The target was a DNA ligase D 3'-phosphoesterase domain-containing protein from Planctomycetota.

Target sequence: MNGNRFVVQEHTTPEGIHWDLMLERDGVLLTFRLEDEPAQSLGHTVRAVKIFDHPLRFLTYEGPVQKGTGNVRIADRGAYECRSQSEDLLALALDGIVLRGDFTLTRIEGDEWRFSAQNAHERG

Starting nanobody, numbered sequentially along the chain: QVQLQESGGGLVQPGGSLRLSCAASGSDIDDFFFGWYRQPPGKQREWVATIDFEDVKMYADSVKGRFAISRDNAKNTVYLQMNDLKPEDTAVYYCNAFTDESESWGQGTQVTVSS

Predicted complex (target, then binder):
Amino acid sequence: MNGNRFVVQEHTTPEGIHWDLMLERDGVLLTFRLEDEPAQSLGHTVRAVKIFDHPLRFLTYEGPVQKGTGNVRIADRGAYECRSQSEDLLALALDGIVLRGDFTLTRIEGDEWRFSAQNAHERG
Amino acid sequence: QVQLQESGGGLVQPGGSLRLSCAASGSDIDDFFFGWYRQPPGKQREWVATIDFEDVKMYADSVKGRFAISRDNAKNTVYLQMNDLKPEDTAVYYCNAFTDESESWGQGTQVTVSS
Repeated sequence: MNGNRFVVQEHTTPEGIHWDLMLERDGVLLTFRLEDEPAQSLGHTVRAVKIFDHPLRFLTYEGPVQKGTGNVRIADRGAYECRSQSEDLLALALDGIVLRGDFTLTRIEGDEWRFSAQNAHERG
Repeated sequence: QVQLQESGGGLVQPGGSLRLSCAASGSDIDDFFFGWYRQPPGKQREWVATIDFEDVKMYADSVKGRFAISRDNAKNTVYLQMNDLKPEDTAVYYCNAFTDESESWGQGTQVTVSS
């Protein structure tokens, strides 16, 4: 696998916690902000918002952000393979600690996407 | 809001050097990540280098050993020193400032490497 890493960054702020799924591609991290914690995608469709690309530093960075009012840590990491892609779909094989197996990111409208495992209910 | 202004682009011969500057205004830059990106003619924008607020630096493979990113907090400025320039380095170079919740871009500065 040539340069295809992913992370899920957990971002804690005074207002709450959110999670960003970050996929290494072409020297940046393609980033989807998940509405729920990543483990929920194993059994349910999770809403995601596509946001601006993140610097590769986030593959390893943990610590303070927002002048110390927030904090990031890595909640999952691993390799991924993009099995197919289009403007509105990414079919992914993720090999993380939490996110493992076949997943899809599907665009619904604008920057609104859905993220889910393909076979999560079969294991349940 | 942070505003970014690039400068230092121009025409240079192969093997030459240029130093790009990115002046930031409107906010202090203590907690910003900075990046340099470039857009070659007829191609998509590509990442060149990143520096974080702890001075950790990263480079695209195509520029490692030739380019150096740095920052001068006293001047609110980020630099890209470009050495041993090649025709394939010809592009509009953009400065990018990034936090975990926002990003800003400069207007770009043209670099042309031609004999």

All structures and effects on binding described here were computed predictions, and none was measured.

## Variant 1: E101T+E103R

In the predictions, E101T+E103R appeared to compromise binding relative to the starting design. Both substitutions lay in CDR3. E101 had formed a salt bridge with target R33 and had hydrogen-bonded to and packed against target H11, while E103 had rested on target F52. The variant could not be placed reliably on the target. Replacing two negative charges with a neutral and a positive side chain may have been unfavorable near R33, but their effects could not be separated.

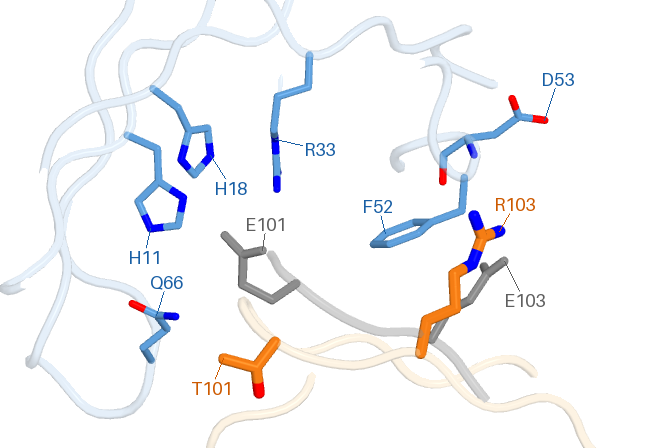
E101T+E103R laid onto the earlier pose near target H11, R33 and F52, with old side chains in gray, new ones in orange and target residues in blue. Only one of the repeated predictions is pictured each time, with dashes for its possible hydrogen bonds; the text counts only contacts that most of the models share.

## Variant 2: E54V

The CDR2 substitution E54V seemed to hurt predicted binding. E54 had only grazed target R57 and Y61, yet the valine variant had no dependable binding pose. Such marginal contacts did not explain the result, although the glutamate may have offered longer-range attraction to the arginine.

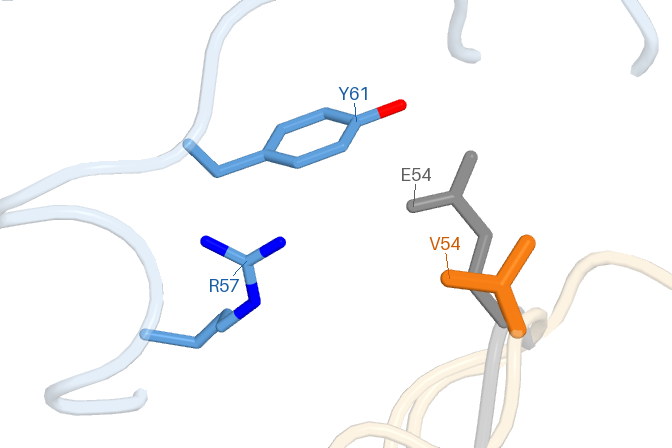
E54V laid onto the earlier pose beside target R57 and Y61.

## Variant 3: D31V+D52T

With D31V+D52T, affinity was expected to fall. D31 in CDR1 had packed against target K67 and hydrogen-bonded to its backbone, and D52 in CDR2 had formed a salt bridge with target R57. Valine has no hydrogen-bonding side chain, and threonine has no charge to pair with arginine. Either loss could have accounted for the uncertain placement of this variant.

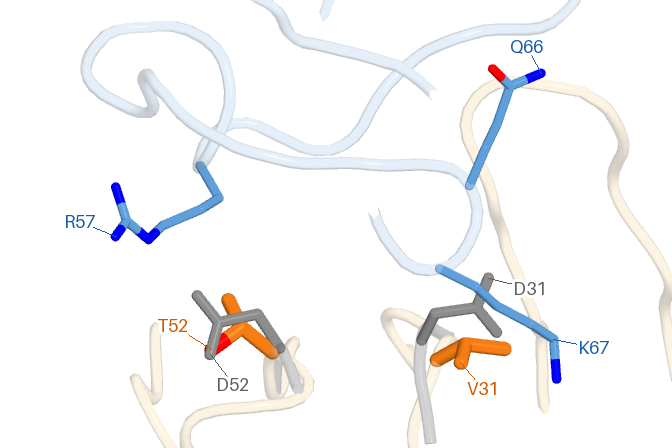
D31V+D52T laid onto the earlier pose near target R57, Q66 and K67.

## Variant 4: D52Y

Variant D52Y was predicted to be affinity-lowering. It altered only the binder's partner for target R57, and no convincing complex emerged. Tyrosine can stack against arginine, but it is bulky and neutral. The result suggested that an aromatic ring could not stand in for the aspartate's salt bridge.

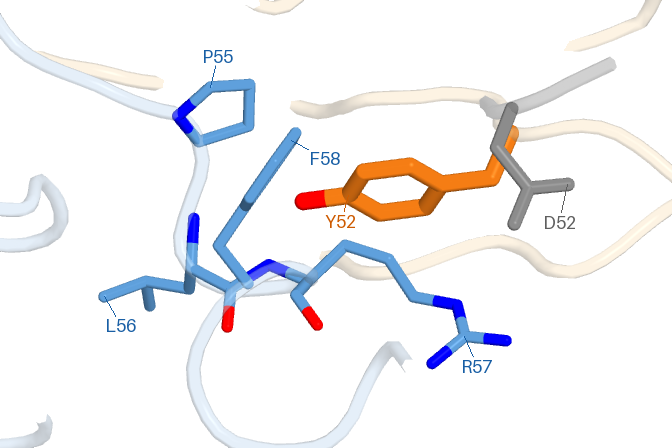
D52Y laid onto the earlier pose near target P55, L56, R57 and F58.

## Variant 5: D28V+E103R

As modelled, D28V+E103R appeared to weaken binding. Valine removed the salt bridge between D28 in CDR1 and target K67, and arginine reversed the charge of the CDR3 residue that had lain against target F52. The resulting pose was unreliable. E103R had now occurred in two weaker variants, though never alone, so its own contribution remained uncertain.

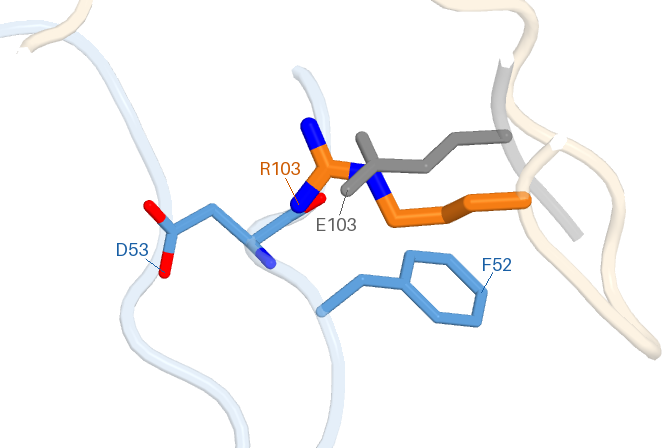
The E103R substitution near target F52 and D53.

## Variant 6: E103K

E103K seemed, in the calculations, to hurt binding. The glutamate's contact with target F52 gave way to a complex too uncertain to interpret. Lysine also has a long chain capable of packing against a ring, so packing alone was a poor explanation. Together with the arginine variants, this suggested that positive charge was unwelcome at binder position 103.

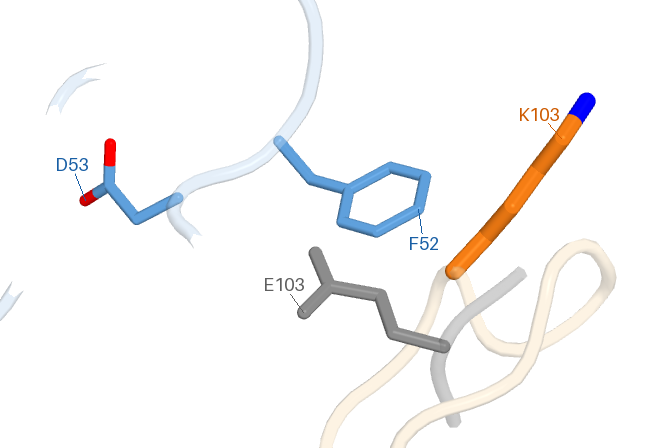
E103K laid onto the earlier pose beside target F52 and D53.

## Variant 7: D52S+S102T

For a binder carrying D52S+S102T, the expected affinity dropped. Serine lacked the charge with which D52 had engaged target R57, whereas S102 in CDR3 had merely brushed target F52. No trustworthy pose was obtained. The lost salt bridge was the likelier cause, since threonine, tyrosine and serine at binder position 52 had all accompanied weaker predictions.

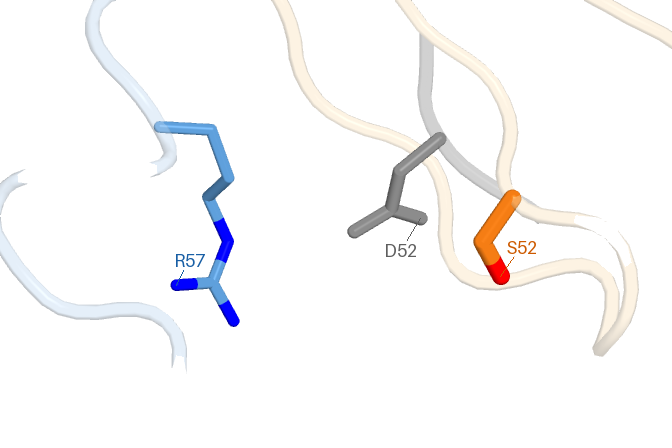
The D52S substitution beside target R57.

## Variant 8: D28S+F33R

The CDR1 pair D28S+F33R was classed as lowering predicted affinity. D28 had paired with target K67, and binder F33 had packed against target P55, R57 and F58. The variant's position on the target was poorly defined. Arginine would have brought positive charge to a largely nonpolar contact beside R57, a plausible penalty, although the simultaneous loss of D28 prevented a firm assignment.

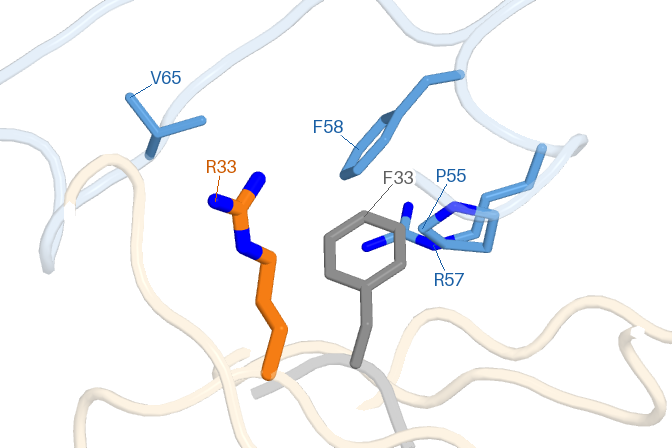
The F33R substitution near target P55, R57, F58 and V65.

## Variant 9: T50P

According to the predictions, T50P appeared to impair binding. T50 in CDR2 had made only faint contact with target P55, so lost contacts hardly explained why no credible pose was found. Proline restricts the backbone and lacks an amide hydrogen, and it may have disturbed the structure supporting nearby binder D52.

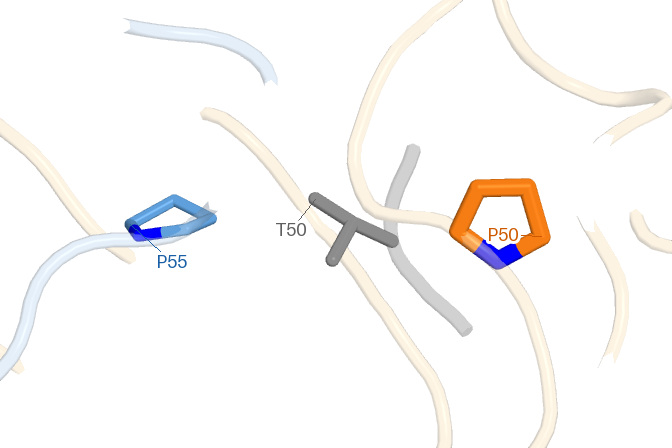
The T50P substitution beside target P55.

## Variant 10: F98H

F98H seemed neutral for predicted binding. F98 in CDR3 had packed against target F52, H54, P55 and F58. Histidine kept the contacts with F52 and P55, gave up the others and added a hydrogen bond to the backbone of target D53. Binder F33 also exchanged its contact with target P55 for one with Y61. The polar bond may have offset the reduced packing. With no clear gain, the starting design remained the best design so far.

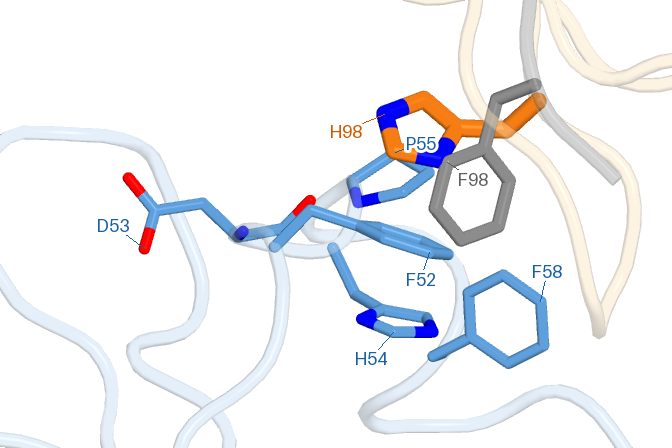
F98H among target F52, D53, H54, P55 and F58.

## Variant 11: V56I+D100Y

With V56I+D100Y, predicted affinity rose greatly, and this became the best design so far. In CDR2, isoleucine packed against target R57 just as valine had. In CDR3, D100 had hydrogen-bonded to target H11 and packed against H11 and V65. Y100 gave up that bond but kept the packing and extended it to target M22, H54, F58 and V72. It also hydrogen-bonded to target D20 and made a backbone hydrogen bond with H54, while binder F33 lost contact with target P55.

Tyrosine plausibly suited this pocket because its ring could fill nonpolar space while its hydroxyl met a polar partner. The contacts pointed to D100Y as the main contributor, but neither substitution was tested alone.

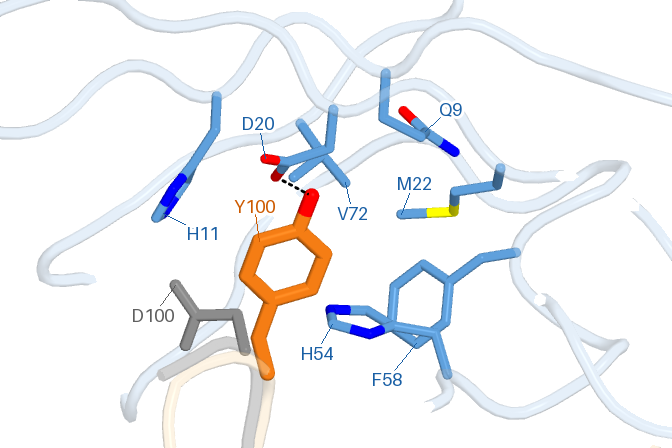
D100Y among target Q9, H11, D20, M22, H54, F58 and V72.

## Variant 12: T99D+E101D

Added to that design, the CDR3 pair T99D+E101D was predicted to be affinity-enhancing, and both substitutions were carried forward. Binder position 99 only skimmed target V65 and Q66, before and after. D101 preserved the salt bridge with target R33 but lost the glutamate's hydrogen bond to H11 and its packing against H11 and Q66. These contacts did not explain the gain, which could not be assigned to either substitution. They did suggest that the charge pair mattered more than the contacts given up.

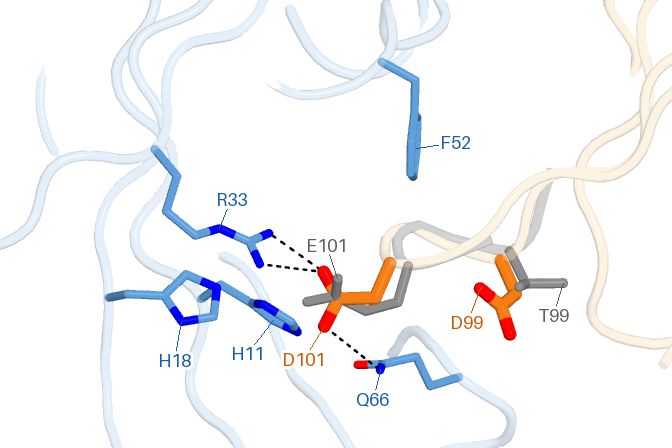
T99D+E101D near target H11, H18, R33, F52 and Q66.

## Variant 13: F53Y

In the modelled complex, F53Y appeared to leave binding about the same and was not kept. Binder F53 in CDR2 had packed against target Y61, and tyrosine retained this contact while also reaching V65. Elsewhere, binder F33 regained target P55, and framework residue W47 lost target V28. The added hydroxyl formed no hydrogen bond with the target, so the shared ring probably did the useful work.

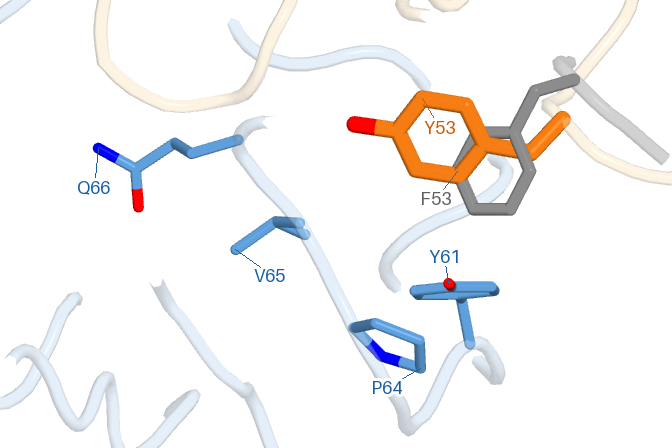
F53Y near target Y61, P64, V65 and Q66.

## Variant 14: F33L

F33L seemed to help predicted binding and became the best design so far. In the preceding best, this CDR1 phenylalanine had packed against target R57 and F58. Leucine held both and also reached P55, although binder W47 lost contact with target V28. A smaller, branched side chain may have fitted this surface more closely. Unlike the arginine tried earlier, it kept the position nonpolar.

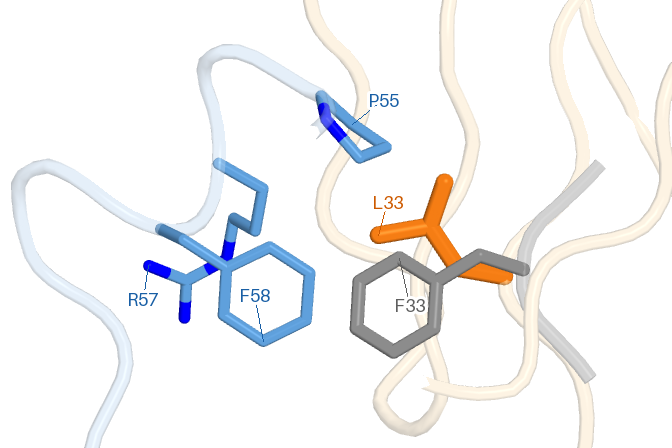
F33L against target P55, R57 and F58.

## Variant 15: S102T

With S102T, affinity was expected to hold steady, and the substitution was not adopted. Serine and threonine alike lay at the edge of the interface, scarcely reaching target F52, so the extra methyl group apparently had little to engage. Although the background had changed, this supported the inference that D52S had caused the decline in variant 7.

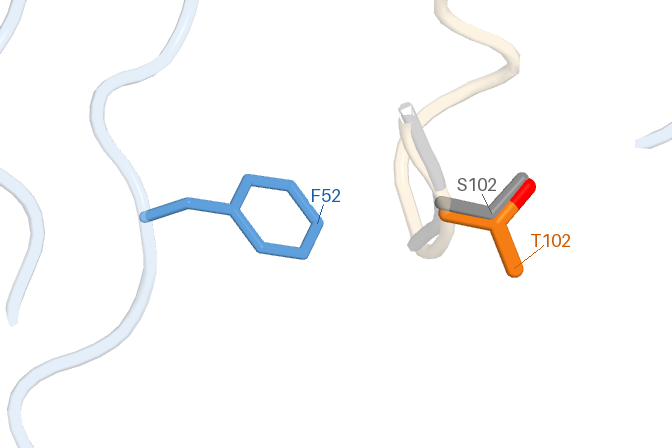
S102T beside target F52.

## Variant 16: D31Y+D99P

Variant D31Y+D99P was computed to be affinity-lowering and was set aside. In CDR1, D31 had packed against target K67, and tyrosine extended this to P64 and V65. In CDR3, D99 had by then come to rest against target Q66, whereas proline only grazed V65 and Q66. Binder D101 gained a hydrogen bond to target H11, but Y100 lost its backbone hydrogen bond with target H54. Proline may have distorted the loop beside Y100, or removing two acids near K67 may have outweighed the added packing.

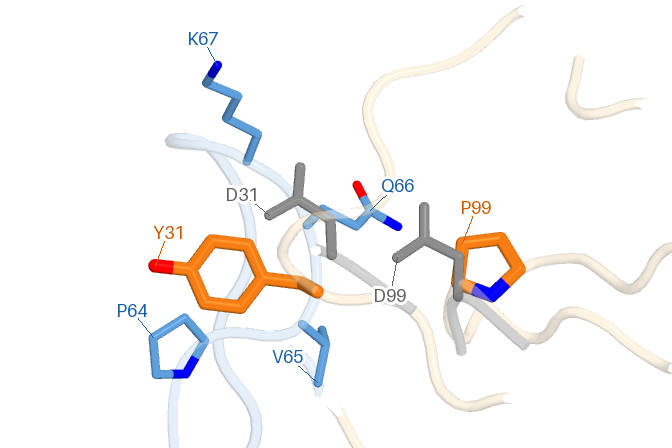
D31Y+D99P near target P64, V65, Q66 and K67.

## What the predictions favored

The best design overall was variant 14, which carried F33L, V56I, T99D, D100Y and E101D. It had a confidently modelled interface and was predicted to bind far better than the starting nanobody.

Final sequence: QVQLQESGGGLVQPGGSLRLSCAASGSDIDDFLFGWYRQPPGKQREWVATIDFEDIKMYADSVKGRFAISRDNAKNTVYLQMNDLKPEDTAVYYCNAFDYDSESWGQGTQVTVSS

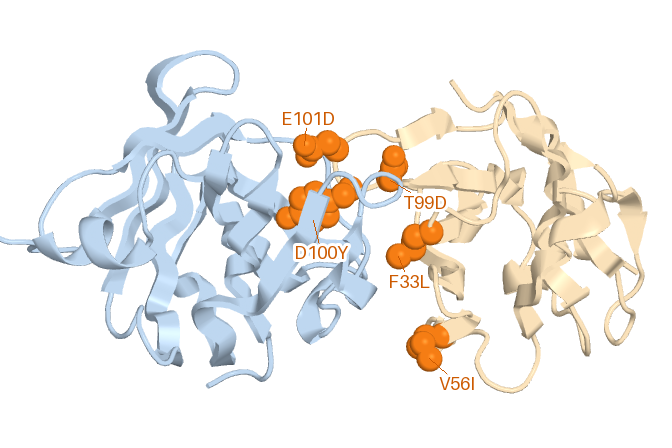
The final complex, with the target in pale blue, the binder in pale orange and side chains differing from the start as orange spheres.

The predictions favored tyrosine at binder position 100, filling the pocket lined by target H11, M22, H54, F58, V65 and V72 and hydrogen-bonding to D20. Nonpolar packing extended over the target surface from F52 to Y61. There, leucine was preferred at binder position 33, phenylalanine or histidine served at 98, and phenylalanine or tyrosine served at 53. Binder W47 and M58, which were never varied, covered target L56.

Acidic side chains were favored at binder positions 52 and 101, opposite target R57 and R33, and the glutamates at 54 and 103 were best retained. Evidence for the binder's aspartates at 28, 31 and 99 was weaker, since they were varied only in pairs, and D28 no longer formed its salt bridge in the final complex. The changes to avoid were loss of the acid at binder position 52, positive charge at 103 and proline at 50, with more tentative warnings against arginine at 33 and proline at 99.